Client: The target is a PaaI family thioesterase from Euryarchaeota: MSYIEDIKSKGNAANPYFCLMGIEAGDFGGGRAELSMKVRGDMLNGAGWLQGGVYVSLADEAMALAIFTVLEEGKGIATVSESTDYYKGLKSGILTAKAKIIKKTRKLIFAESITCSEDGSTVYSRTSASFLITG

The starting minibinder is: HIVLDDEIYDILDELVDIMQYLNFPIEGGGPPSDEQVEWFINSKETQDIIEKHGLTEEEVRQMLRVIFGQ

Here is the predicted structure of the unmutated complex.
């Protein structure tokens, strides 16, 4: 059963990291995906702001889901590089990631994701990434 | 500045093929060091690609920066 089929049938149980972080899938297909999560107090740094790695983790999972909506069955991906710019901090509420594929070649996928508020009005971060197609 | 068009993307794929052949580290490690880049560019396989496509070594450095998110 493909990862996409697992997500549709099992929801969060398809991915242990979704369960750990409270990540929920929104819409996905056609090389795009949305994920969301509630910011918890145990995700904050020592100054009370959402830890920077949480934005990256959600963006990375969103890009992976986006990629698997178009990746050939039996293929996988491995991250080559990710880079994140941070624009605004967050202490609570819903964090949303919206990911898309920029370009897929025979060997590589370039993707990006923003993280934003639930209504999309505030952008918190942007992650750009390259992936090696495996298998 | 390299403009990313279909020909350049095909060359990026060829460079990835060479990296895999040479066991050059690709995934999970961040960008290669300057010494690793020089080693890769000086390999016979990479020099063959440079000649095949009429490239310069600096253009290949730019392509590596694209692959490794630089």
């Amino acid at each position: 059963m493909s990862y996409i089929e697992d997500i549709k049938s099992k929801g969060n149980a398809a991915n242990p990291y979704f369960c750990l972080m409270g990540i929920e899938a929104g819409d996905f297909g056609g090389g795009r995906a949305e994920l969301s999560m509630k910011v918890r107090g145990d995700m904050l740094n020592g100054a009370g702001w959402l830890q920077g790695g949480v934005y990256v983790s959600l963006a990375d999972e969103a890009m992976a889901l986006a990629i698997f909506t178009v990746l050939e069955e039996g293929k996988g991906i491995a991250t080559v590089s990710e880079s994140t710019d941070y624009y605004k901090g967050l202490k609570s509420g819903i964090l949303t990631a919206k990911a898309k594929i920029i370009k897929k070649t025979r060997k590589l996928i370039f993707a990006e994701s923003i993280t934003c508020s639930e209504d999309g009005s505030t952008v918190y971060s942007r992650t750009s990434a390259s992936f090696l197609i495996t298998g | 500045h390299i403009v990313l068009d279909d020909e350049i993307y095909d060359i990026l794929d060829e460079l990835v093929d060479i990296m895999q052949y040479l066991n050059f580290p690709i995934e999970g490690g961040g960008p290669p060091s300057d010494e690793q880049v020089e080693w890769f560019i000086n390999s016979k396989e990479t020099q063959d690609i440079i000649e095949k496509h009429g490239l310069t070594e600096e253009e290949v450095r730019q392509m590596l920066r694209v692959i490794f998110g630089q």

Consultant: Every structure and binding outcome here is computed rather than measured.

Client: The first trial is p.Ile49Leu, at a helix 3 position of the binder with no stable target contact. Briefly, how does it change binding?

Consultant: It leaves predicted binding about as is, so the starting design remains the incumbent. Leu49 makes no lasting contact either, though binder Leu12 now rests against target Phe110.

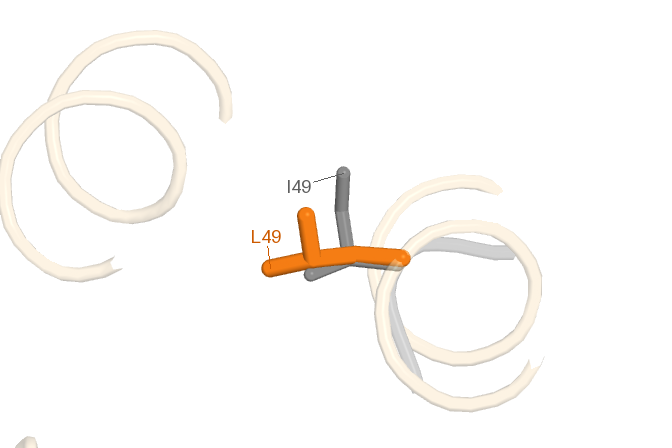
The p.Ile49Leu site, old side chain gray and new orange, with no target residue (blue in close-ups) near enough to draw. The close-ups each come from a single predicted structure, whose polar contacts are dashed; a bond that most other predictions lack is treated as absent in the text.

Client: Binder Asp17 forms salt bridges with target Arg106 and Lys107. Binder Ile26 and Glu27 lie against target Val80 and Ala78 respectively, and its Ile67 has a backbone hydrogen bond to target Ser130. Good or bad for binding: p.Asp17Leu + p.Ile26Glu + p.Glu27Lys + p.Ile67Val?

Consultant: Very bad in the prediction, with no reliable bound arrangement. Losing the salt bridges and putting charge beside a valine could both contribute.

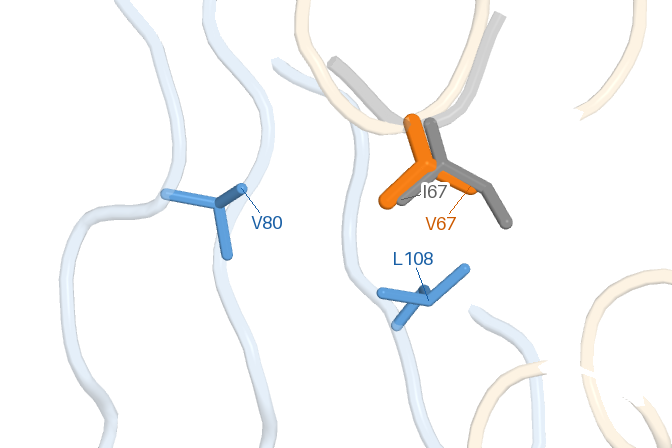
The p.Ile67Val change beside target Val80 and Leu108.

Client: In the binder's loop, Ile26 meets target Val80, and Gly28 grazes target Thr79. Does p.Ile26Phe + p.Gly28Val weaken or strengthen the grip?

Consultant: It weakens the modelled grip. Phe26 still meets target Val80, while Val28 holds no contact. The loop may need glycine's flexibility or fit the ring poorly.

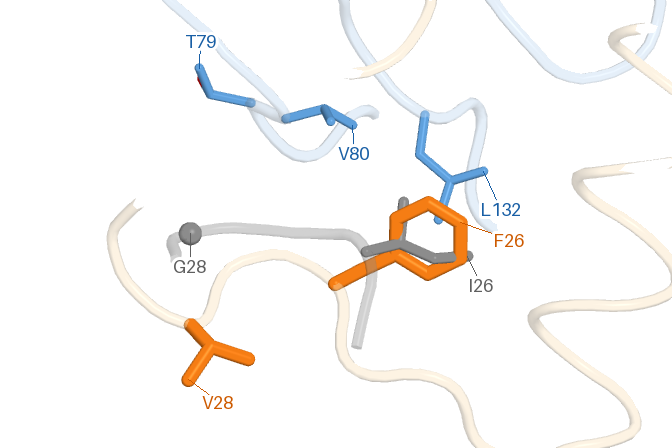
The p.Ile26Phe + p.Gly28Val changes with target Thr79, Val80 and Leu132.

Client: Binder Leu12, in helix 1, brushes target Leu108 and Phe110, while its Gln62, in helix 4, has no regular target partner. Does p.Leu12Ile + p.Gln62Glu compromise binding relative to the incumbent?

Consultant: No, it's a predicted improvement and becomes the incumbent. Ile12 only brushes target Leu108, and Glu62 finds no partner, so the contacts don't explain the gain.

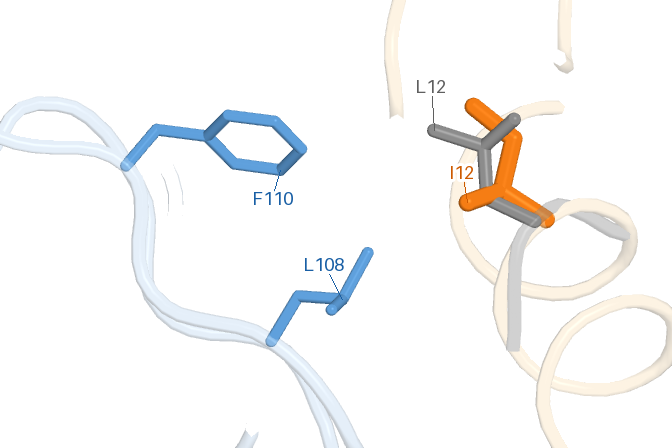
The p.Leu12Ile change near target Leu108 and Phe110.

Client: The binder's loop residue Glu27 now lies against target Ala78 and Leu132. What does p.Glu27Ala do to binding?

Consultant: It boosts predicted binding and is carried forward. Ala27 nestles against target Ala78 and Val80, and binder Ile26 gains contact with target Leu132. A small nonpolar side chain probably suits this hydrophobic patch better than a long, charged one.

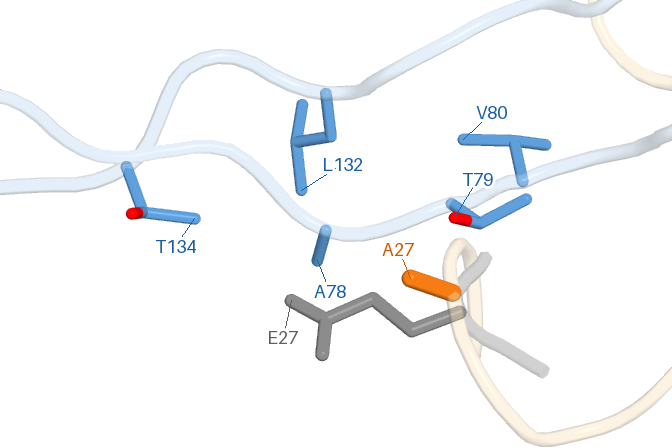
The p.Glu27Ala change among target Ala78, Val80 and Leu132.

Client: Binder Asp13, in helix 1, hydrogen-bonds to target Thr105 and the backbone of target Arg106 and Lys107, also packing against both. Is p.Asp13Trp good or bad for binding?

Consultant: Very bad, as computed, leaving no trustworthy pose. A compact carboxylate can accept hydrogen bonds from a loop's backbone amides. Tryptophan cannot do that job and probably crowds the loop.

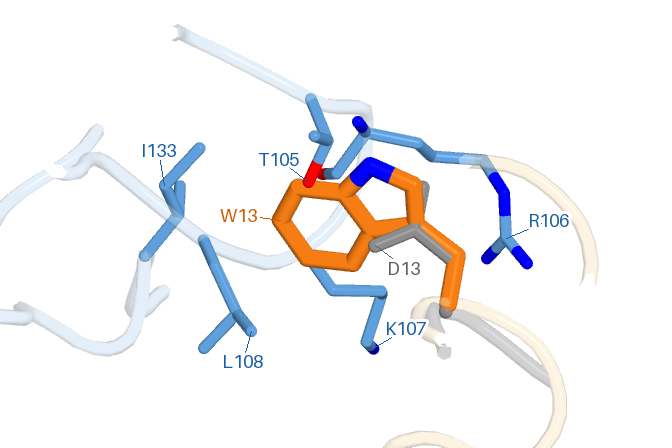
The p.Asp13Trp variant laid onto the earlier pose, with target Thr105, Arg106, Lys107 and Leu108.

Client: Binder Asp13 holds that target loop. In binder helix 4, Val66 touches target Phe110, and Phe68 touches target Val80 with a backbone hydrogen bond to target Ser81, which binder Gly69 skims. Does p.Asp13Leu + p.Val66Ile + p.Phe68Val + p.Gly69Tyr loosen or tighten the grip?

Consultant: It greatly loosens the expected grip, and the binder cannot be placed with confidence. Leucine's inability to replace aspartate's hydrogen bonds is a plausible cause, but no change is isolated.

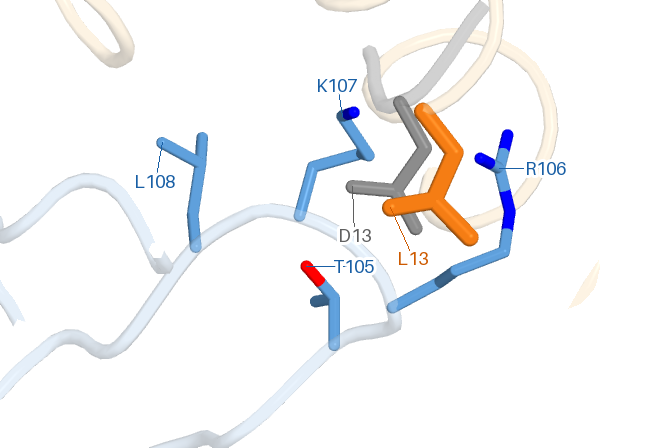
The p.Asp13Leu change overlaid on the earlier pose, beside target Thr105 through Leu108.

Client: Binder Glu38, in helix 2, has no persistent target contact. Does p.Glu38Asp compromise binding?

Consultant: No, it roughly matches the incumbent in the prediction and isn't kept. Asp38 preserves the charge and likewise stays off the target.

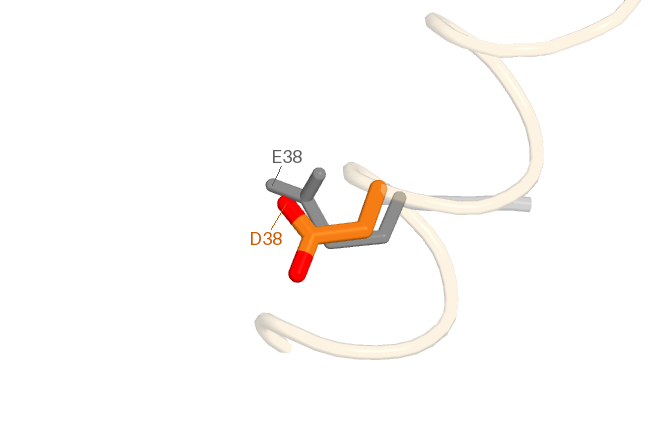
The p.Glu38Asp site, with no target residue close enough to show.

Client: Gly30, in the binder's loop, also lacks a stable target contact. How does p.Gly30Pro affect binding?

Consultant: Predicted binding stays about the same, and so the incumbent stands. Pro30 adds no contact, and the loop seems to tolerate a stiffer residue here.

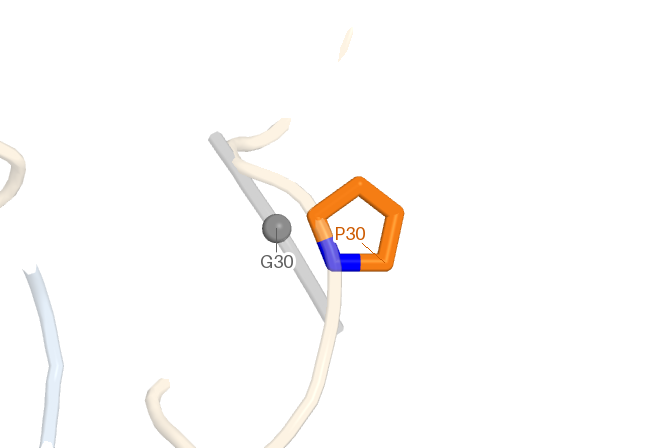
The p.Gly30Pro site, with no target residue within drawing range.

Client: None of binder Val3 and Asp5 in the opening loop, Ile41 in helix 2 or Ile49 in helix 3 consistently touches the target. Good or bad: p.Val3Glu + p.Asp5Thr + p.Ile41Val + p.Ile49Leu?

Consultant: Good for predicted binding, and all four enter the incumbent. The new residues don't engage the target either, so contacts offer no explanation. Earlier, p.Ile49Leu alone makes little difference.

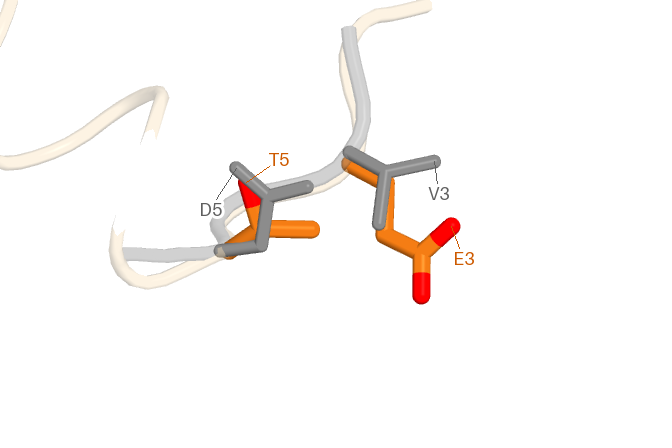
The p.Val3Glu + p.Asp5Thr changes, with no target residue near enough to appear.

Client: Binder Asp13 still bonds to the target's Thr105 to Lys107 loop, and binder Ala27 sits against target Ala78. Does p.Asp13Lys + p.Ala27Ser weaken or strengthen the hold?

Consultant: It sharply weakens the predicted hold, with no dependable pose. Lysine probably forfeits the hydrogen bonds and brings positive charge toward target Arg106 and Lys107, though the serine may contribute.

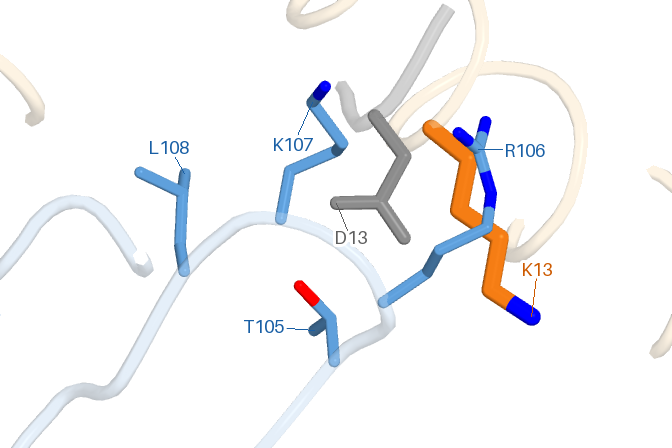
The p.Asp13Lys change superimposed on the earlier pose, near target Thr105 through Leu108.

Client: Binder Glu14, in helix 1, grazes target Arg106. The binder's Ala27 meets target Ala78, its Ile67 target Ser130, and its Phe68 target Val80 and Ser81. Does p.Glu14Met + p.Ala27Val + p.Ile67His + p.Phe68Tyr compromise binding?

Consultant: Yes, severely, according to a prediction that yields no convincing complex. Extra bulk at binder position 27 or added polarity in helix 4 might be responsible.

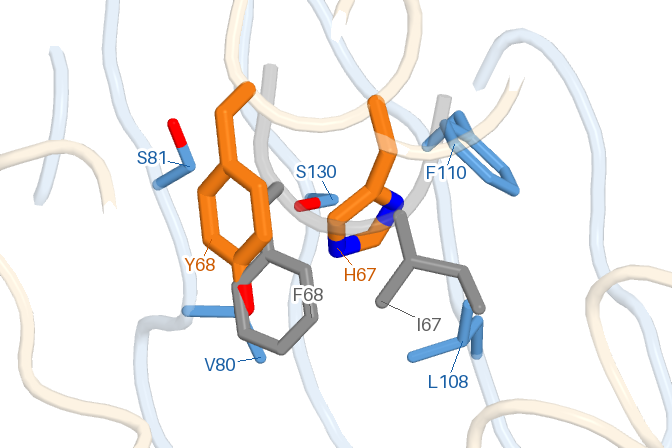
The p.Ile67His + p.Phe68Tyr changes with target Val80, Ser81, Leu108, Phe110 and Ser130.

Client: Binder Phe68 leans on target Val80 and has a backbone hydrogen bond to target Ser81. How does p.Phe68Ile alone change binding?

Consultant: It erodes predicted binding heavily. Ile68 still touches target Val80, and binder Ile67 picks up target Leu108, but the hydrogen bond disappears. The branched side chain may seat the backbone less well against the strand, so being hydrophobic seems insufficient.

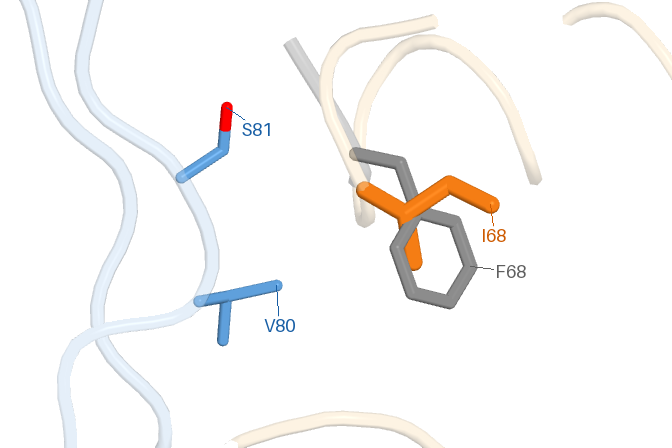
The p.Phe68Ile change beside target Val80 and Ser81.

Client: In binder helix 1, Asp6 forms a salt bridge with target Lys103, and Val16 presses against target Lys107 and Leu108. Binder Ala27 and Phe68 meet the target's Ala78 to Ser81 strand. Good or bad: p.Asp6Asn + p.Val16Gly + p.Ala27Thr + p.Phe68Leu?

Consultant: Very bad for modelled binding, with no credible placement. Asparagine removes a charge, glycine removes packing surface and may destabilize the helix, and leucine lacks the ring. Their effects can't be separated.

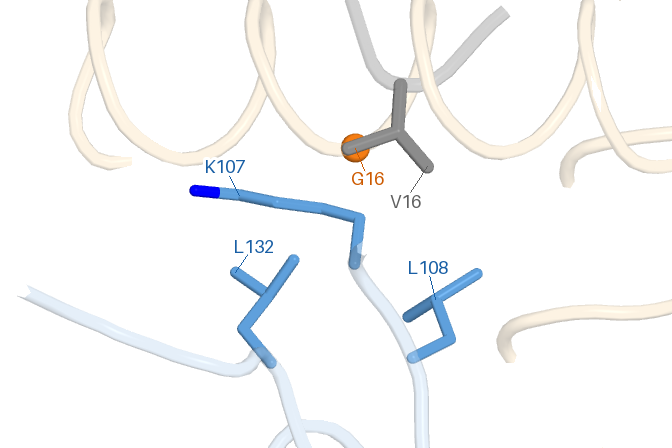
The p.Val16Gly change near target Lys107, Leu108 and Leu132.

Client: With binder Val16 against target Lys107 and Leu108, and binder Phe68 at target Val80 and Ser81, does p.Val16Arg + p.Phe68Val weaken or strengthen the grip?

Consultant: It weakens the computed grip drastically, leaving the pose uncertain. Arginine may crowd or repel target Lys107, and valine may share isoleucine's difficulty at binder position 68.

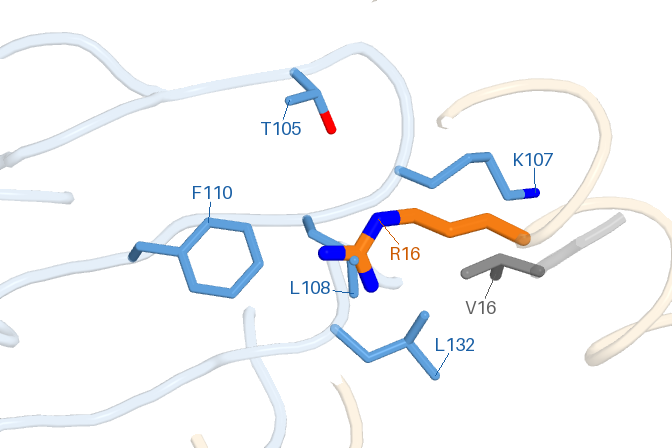
The p.Val16Arg change laid onto the earlier pose, among target Thr105, Lys107, Leu108, Phe110 and Leu132.

Client: Binder Asp13 hydrogen-bonds to target Thr105 and the backbone of target Arg106 and Lys107, while binder Ala27 touches target Ala78. Does p.Asp13Asn + p.Ala27Ser compromise binding?

Consultant: Yes, predicted binding falls. Asn13 keeps the packing and the bonds to target Thr105 and Lys107 but loses the bond to Arg106. Ser27 trades packing against target Ala78 for a hydrogen bond to the backbone of target Thr79, and binder Ile67 gains target Leu108. The same serine paired with Lys13 fares far worse, which suggests asparagine partly mimics aspartate.

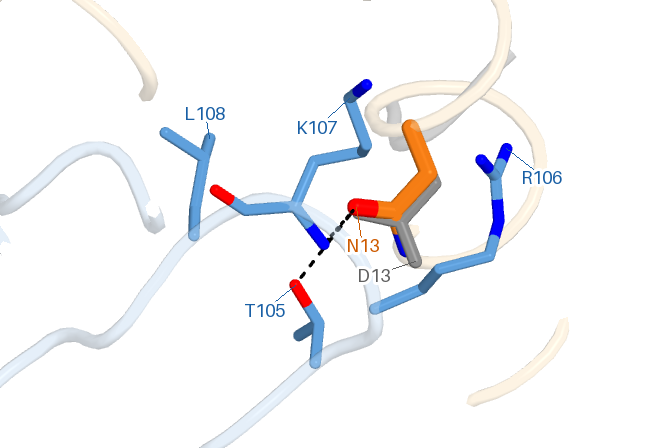
The p.Asp13Asn change with target Thr105, Arg106, Lys107 and Leu108.

Client: Which design comes out best overall?

Consultant: The one carrying p.Val3Glu + p.Asp5Thr + p.Leu12Ile + p.Glu27Ala + p.Ile41Val + p.Ile49Leu + p.Gln62Glu. It has a confidently modelled interface and is predicted to bind far better than the start. Its sequence is: HIELTDEIYDIIDELVDIMQYLNFPIAGGGPPSDEQVEWFVNSKETQDLIEKHGLTEEEVREMLRVIFGQ

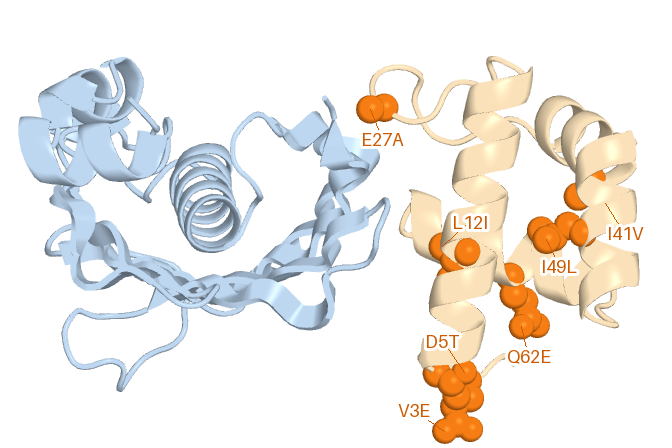
The final complex, target pale blue and binder pale orange, with side chains that differ from the start as orange spheres.

Client: What does this target want from a binder?

Consultant: The predictions favor an acidic helix 1 facing the target's basic residues. Binder Asp13 bonds to the target's Thr105 to Lys107 loop, Asp6 pairs with target Lys103, and Asp17 with target Arg106 and Lys107, while binder Gln20 hydrogen-bonds to that same Lys107. Binder Tyr9, Val16 and Val66 supply packing around target Leu108 and Phe110. Of these positions, only 13 is changed on its own.

Along the target's Ala78 to Ser81 strand, they favor nonpolar binder residues: isoleucine at 26, a small alanine at 27, and phenylalanine at 68. Backbone hydrogen bonds tie binder positions 67 and 68 to target Ser130 and Ser81.

Every variant replacing binder Asp13 or Phe68 loses predicted binding. With less certainty, since those changes come in groups, the predictions also disfavor positive charge facing the target's basic loop, glycine at binder position 16, and extra bulk at binder positions 26 to 28.